Mutational analysis of a nanobody modelled against an insect ubiquitin-like domain

The target was a ubiquitin-like domain-containing protein from Endopterygota, the insects that undergo complete metamorphosis. The site lay on the face of its beta sheet and the adjoining loops, where hydrophobic side chains were bordered by lysines.

Target sequence: MIITLKNLQQQTFTIEIDPSKTVKDLKDKIEAQEKYPALHQKLIYAGKILVDDDPLTQYNIDEKKFIVVMVSKPKVAETSTSNTDDAAKERTRYF

Starting nanobody (VHH) sequence: QVQLQESGGGLVQAGGSLRLSCAASGNSEVLELMGWYRQAPGKEREFVAAILIGGITFYADSVKGRFTISRDNAKNTVYLQMNSLKPEDTAVYYCASMTEPYWGQGTQVTVSS

Residues were numbered sequentially along each chain, without an antibody numbering scheme. All structures and outcomes were computational predictions, and none was tested by experiment. Each mutant was made from, and compared with, the best design so far, termed the parent. Mutations were always in the nanobody.

The first mutant combined leucine 33 to valine in CDR1 with threonine 57 to valine in CDR2, and scored below the parent. Leu33 had rested against the target's Ile44, Val68 and Met70, whereas Thr57 had no consistent partner. The mutant could not be placed reliably. Valine may have been too short for that hydrophobic patch, although the mutations were not separated.

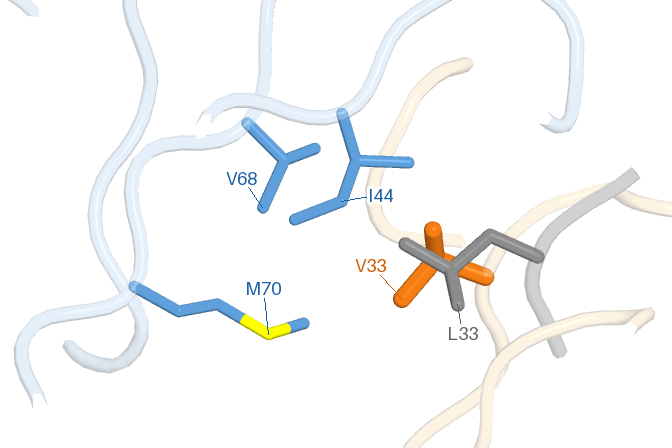
Leucine 33 to valine beside Ile44, Val68 and Met70, with the old side chain gray, the new one orange and target residues blue. Each close-up shows one of several predicted models, with close polar atoms joined by dashes; the description keeps to bonds found in a majority of the models.

Phenylalanine 58 to tyrosine, in CDR2, was expected to reduce affinity. The original ring lay against the target's Ile44 and Met70, and the mutant yielded no dependable binding geometry. A hydroxyl group was perhaps difficult to accommodate on this nonpolar surface.

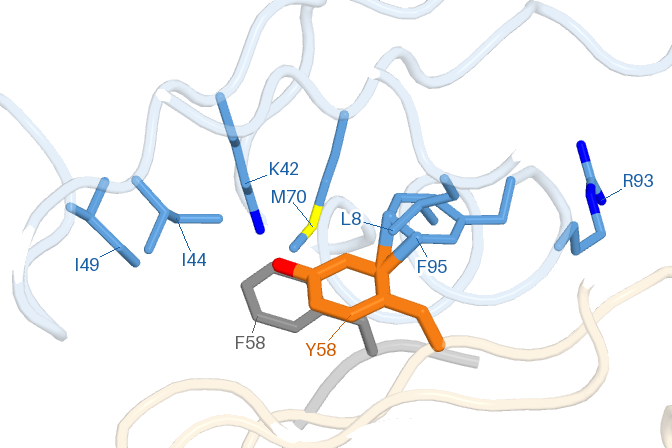
Phenylalanine 58 to tyrosine, with target residues including Ile44, Ile49 and Met70.

Changing leucine 31 to phenylalanine in CDR1 left predicted affinity essentially unchanged. Neither side chain engaged the target consistently, so the added bulk apparently had nothing to act on. The parent was retained.

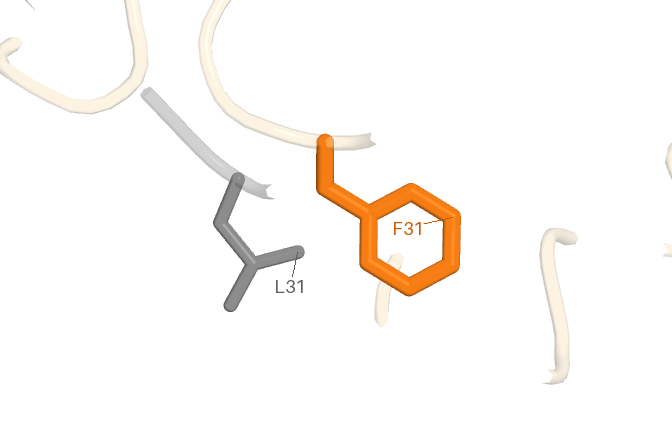
Leucine 31 to phenylalanine, with no target residue near enough to draw.

For leucine 52 to threonine in CDR2, the predicted effect was negative. Leucine had covered the target's Gly47 and Ile49, but threonine reached only Gly47. The shorter, more polar side chain probably buried too little of this loop.

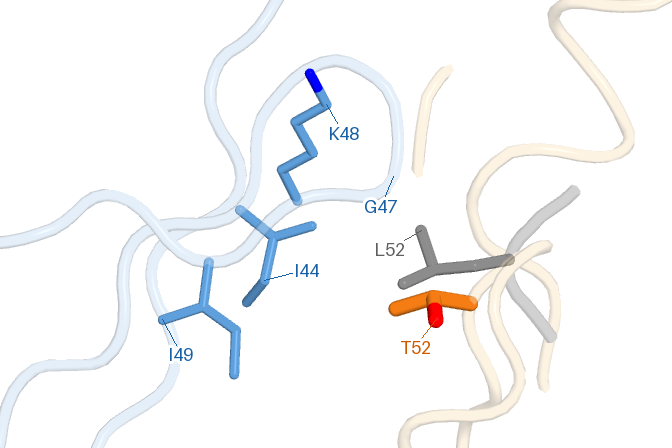
Leucine 52 to threonine near the target's Ile44, Gly47, Lys48 and Ile49.

Glutamate 32 to aspartate in CDR1, together with glutamate 100 to phenylalanine in CDR3, was favored by the calculation. Asp32 kept the contact with the target's Ala46 and added Gly47, suggesting that the shorter acid fitted this turn more closely. Glu100 had only grazed the target's Lys6, while Phe100 brushed both Lys6 and Lys65. Neither mutation could be credited alone, and both entered the new parent.

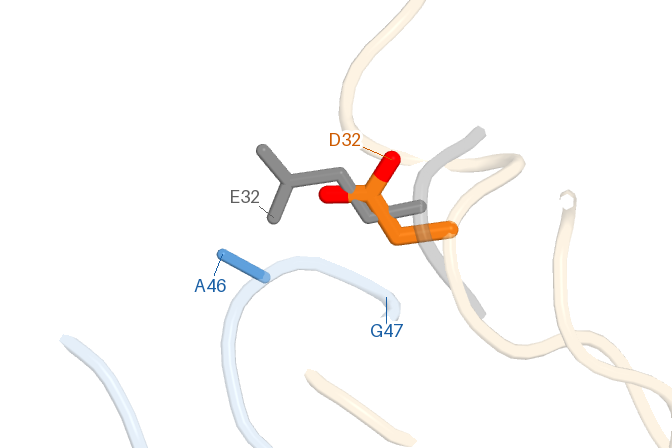
Glutamate 32 to aspartate beside the target's Ala46 and Gly47.

With glycine 55 changed to aspartate in CDR2, predicted affinity was lower. Neither residue made a lasting contact with the target, so the interface offered no explanation. The loop may have needed the backbone flexibility of glycine.

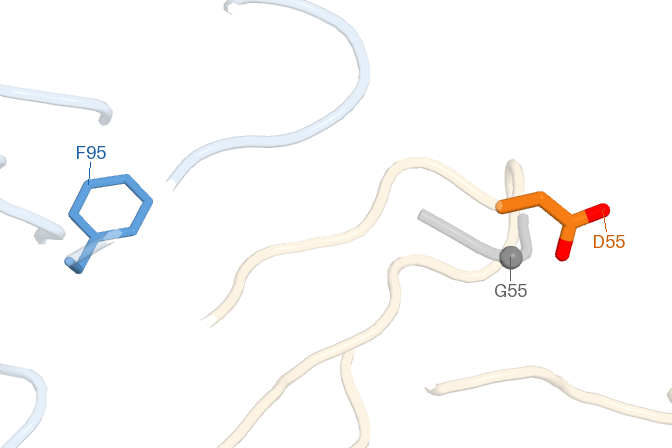
Glycine 55 to aspartate, shown with the target's Phe95.

Isoleucine 56 to phenylalanine, also in CDR2, was expected to enhance affinity. Isoleucine had touched the target's Ile49 and Arg93, whereas phenylalanine kept only Ile49. The contacts alone did not account for the gain, though a broad ring might have covered Ile49 more effectively. This mutant became the parent.

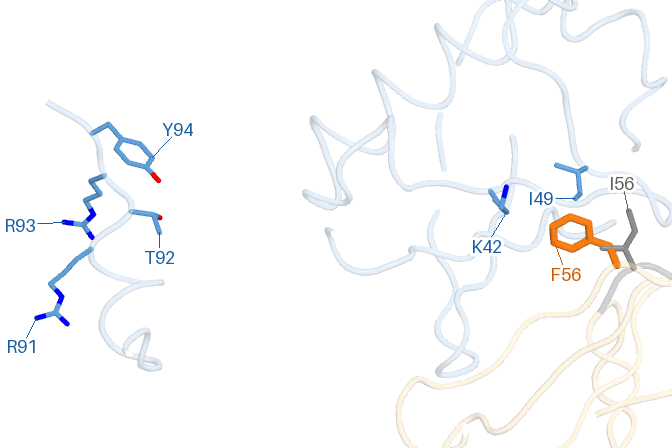
Isoleucine 56 to phenylalanine, with target residues including Ile49, Arg91 and Arg93.

The mutation of phenylalanine 58 to alanine scored far below the parent. Removing the ring abolished its packing against the target's Ile44 and Met70, and a new contact between the nanobody's Ile53 and the target's Gly47 did not compensate. A methyl group presumably left the hydrophobic surface uncovered.

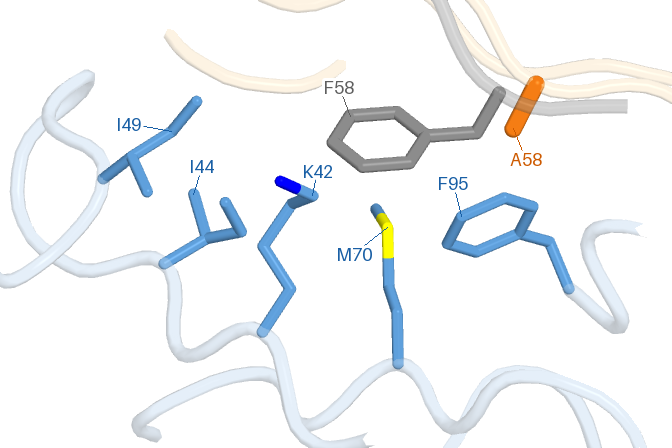
Phenylalanine 58 to alanine, with the target's Lys42, Ile44, Ile49, Met70 and Phe95.

Alanine 50 to tyrosine and leucine 52 to tyrosine, introduced together in CDR2, were strongly disfavored by the calculation. In the parent, Ala50 just reached the target's Met70, and Leu52 fitted against Ile44, Gly47 and Ile49. No credible complex emerged for the mutant. Either large ring, or both, could have crowded this part of the interface.

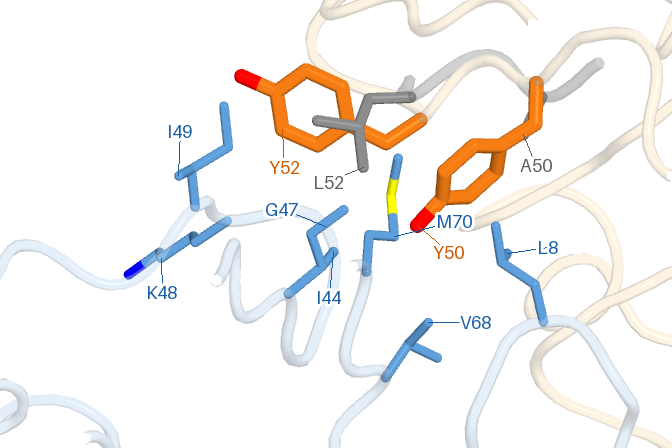
Alanine 50 to tyrosine and leucine 52 to tyrosine, near target residues including Ile44, Ile49 and Met70.

Predicted affinity was much lower when methionine 98 to aspartate was paired with phenylalanine 100 to tyrosine in CDR3. Met98 had formed a backbone hydrogen bond with the target's Lys6, which Phe100 touched only lightly. The mutant's placement was too uncertain to show new contacts, and this comparison could not apportion the loss.

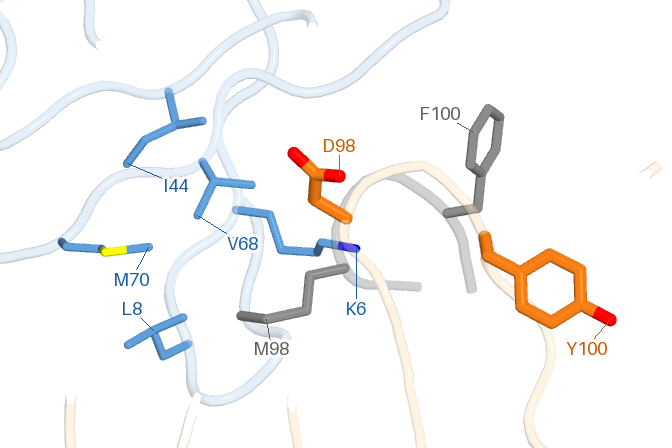
Methionine 98 to aspartate and phenylalanine 100 to tyrosine, near target residues including Lys6, Leu8 and Val68.

Phenylalanine 56 to threonine had a negative predicted effect. The ring had lain on the target's Ile49, but threonine held no persistent contact. With isoleucine intermediate, the series suggested that this CDR2 position benefited from a larger hydrophobic surface.

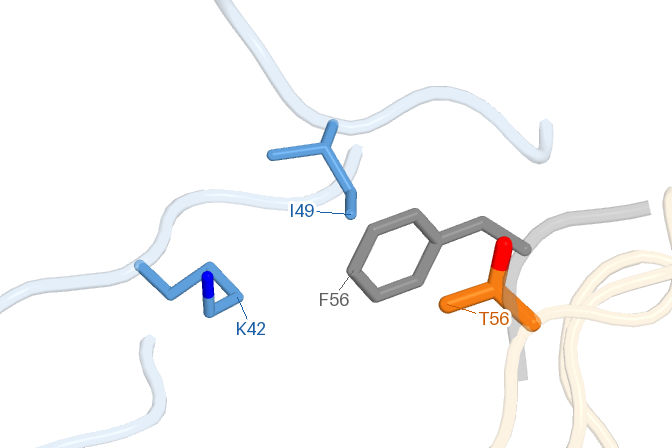
Phenylalanine 56 to threonine beside the target's Lys42 and Ile49.

Threonine 99 to asparagine, in CDR3, scored above the parent. Threonine had merely skimmed the target's Phe66 and Val68. Asparagine hydrogen-bonded to the backbone of Ile44 and Phe66, and its own main chain also paired with that of Phe66. The nanobody's Met98 and Pro101 gained packing on Val68 and Phe66, respectively. An amide can both donate and accept hydrogen bonds, and here it probably anchored the loop to the target's main chain. The mutation was carried forward.

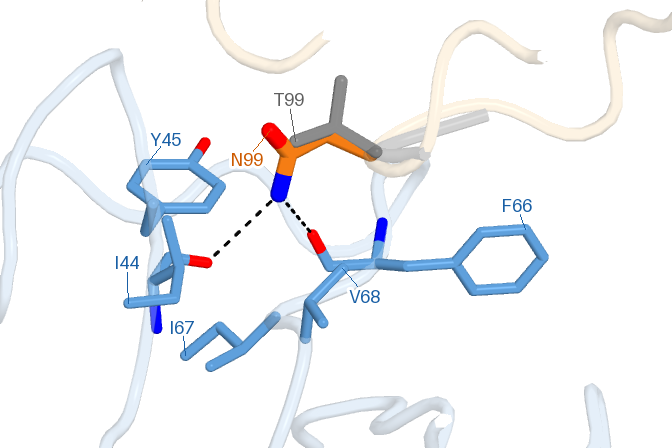
Threonine 99 to asparagine near the target's Ile44, Phe66 and Val68, with the old binder overlaid on the new pose.

Converting asparagine 99 to leucine was expected to reduce affinity sharply. Leucine touched the target's Ile44, Tyr45, Ala46 and Val68, and the nanobody's Leu33 gained Met70, but the hydrogen bonds at position 99 disappeared. Met98 also left Val68, and the framework residue Asp61 lost its main-chain bond to the target's Phe95. Since leucine resembles asparagine in size, the missing amide was the likely cause.

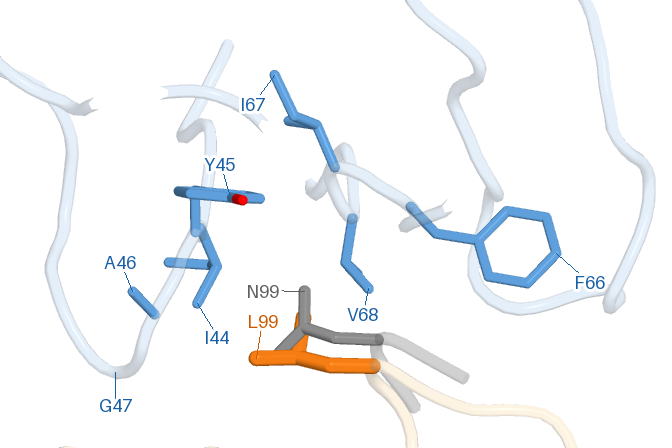
Asparagine 99 to leucine, with target residues including Ile44, Tyr45, Ala46 and Phe66.

Phenylalanine 58 to tyrosine, repeated in the current parent, was heavily disfavored by the calculation. Phenylalanine now contacted the target's Ile44, Ile49, Met70 and Phe95, whereas tyrosine kept only Met70 and picked up Leu8. The nanobody's Phe56 gained Lys42, but Asp61 lost its backbone pairing with Phe95. The hydroxyl appeared to displace the ring from a snug nonpolar site, consistent with the earlier tyrosine mutant.

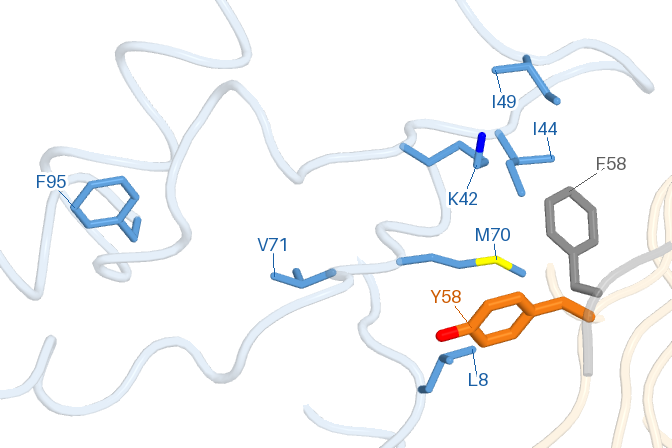
Phenylalanine 58 to tyrosine, with target residues including Leu8, Ile44, Ile49, Met70 and Phe95.

A CDR1 mutant carrying aspartate 32 to leucine and methionine 34 to leucine scored well below the parent. Leu32 met the target's Ala46 and Gly47 just as aspartate had, and position 34 stayed out of the interface, so the contacts left the decline unexplained. Loss of the charge or altered packing within the nanobody might have contributed.

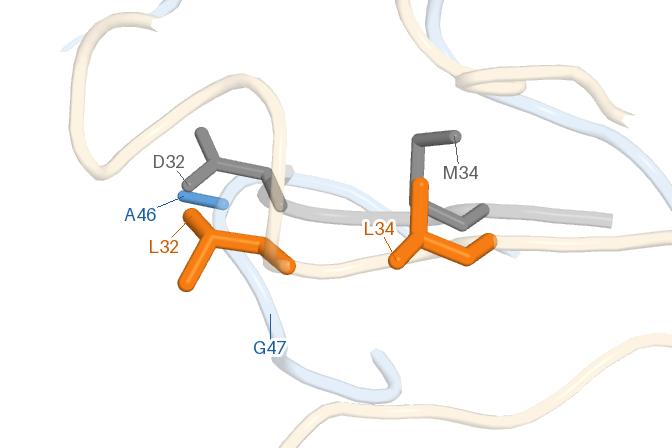
Aspartate 32 to leucine and methionine 34 to leucine, with the target's Ala46 and Gly47.

For methionine 98 to aspartate alone, the predicted effect was strongly negative. Methionine had packed against the target's Val68 while keeping its backbone bond to Lys6, and the mutant adopted no trustworthy pose. A short, charged side chain was probably ill suited to lying against valine. This mutation could thus have sufficed for the loss seen alongside Tyr100.

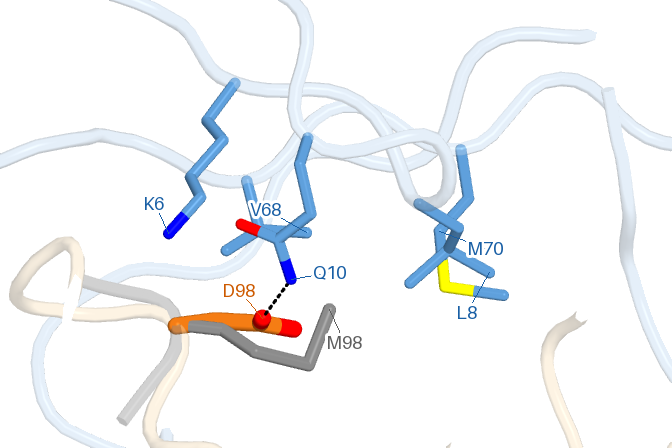
Methionine 98 to aspartate, with target residues including Lys6, Leu8 and Val68.

Methionine 98 to glutamine gave a far lower predicted affinity. Glutamine preserved the contacts with the target's Lys6 and Val68, yet the nanobody shifted. Its Leu33 lost Ile44, and both Phe58 and Asp61 lost their interactions with Phe95. Similar length was apparently insufficient without the nonpolar character of methionine.

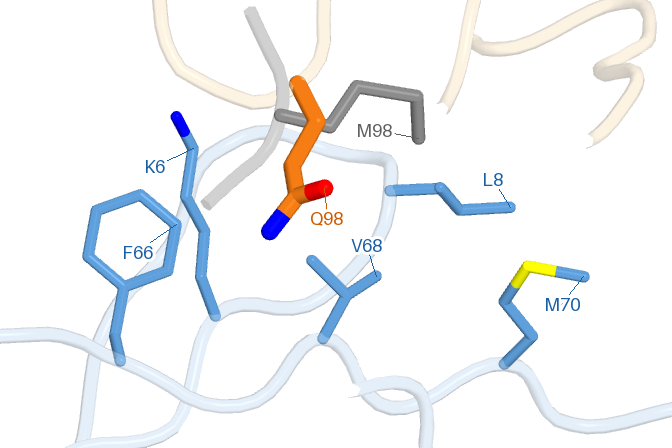
Methionine 98 to glutamine, with target residues including Lys6, Phe66 and Val68.

The calculation strongly disfavored leucine 33 to glutamine combined with asparagine 99 to phenylalanine. Position 33 exchanged packing on the target's Ile44 and Val68 for hydrogen bonds to the backbone of Ala46 and Gly47. Position 99 did the reverse, giving up its hydrogen bonds to lie against Tyr45, Ala46 and Lys65. The nanobody's Asp32 also lost Gly47. Either exchange could have been costly, and the result with Leu99 made the lost amide a plausible contributor.

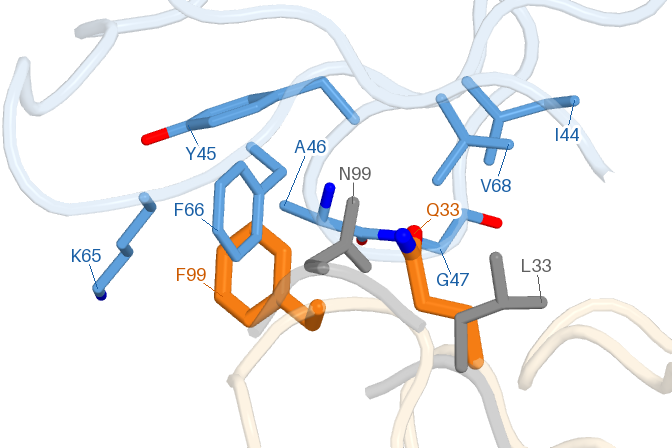
Leucine 33 to glutamine and asparagine 99 to phenylalanine, near target residues including Ile44, Ala46, Gly47 and Phe66.

The best design overall therefore carried Asp32, Phe56, Asn99 and Phe100. It scored far above the starting nanobody, and its interface was modelled with confidence.

Final nanobody sequence: QVQLQESGGGLVQAGGSLRLSCAASGNSEVLDLMGWYRQAPGKEREFVAAILIGGFTFYADSVKGRFTISRDNAKNTVYLQMNSLKPEDTAVYYCASMNFPYWGQGTQVTVSS

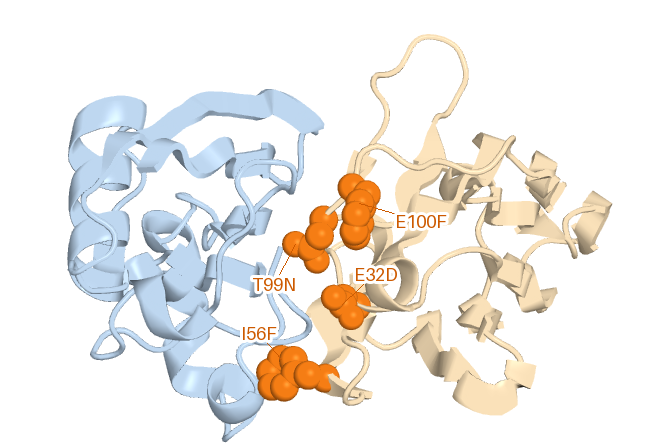
The final complex, with the target pale blue, the nanobody pale orange and side chains that differ from the start as orange spheres.

Taken together, the predictions favored hydrophobic coverage of the target's Ile44, Ile49, Val68 and Met70. The nanobody supplied this through phenylalanine at 56 and 58, leucine at 52, methionine at 98 and, on less direct evidence, leucine at 33. Beside this patch, asparagine was preferred at 99, where it could bond to the target's backbone at Ile44 and Phe66. Asp32 and Phe100 were supported only as a pair. Salt bridges from the nanobody's Glu29 and Asp61 to Lys65 and Lys73, and framework contacts with Leu8 and Gln10, completed the interface but were never varied. The predictions argued against smaller or more polar side chains over the hydrophobic patch, including even a hydroxyl on Phe58. They also disfavored paired tyrosines at 50 and 52, aspartate at 55, and trading the hydrogen bonds of Asn99 for nonpolar packing.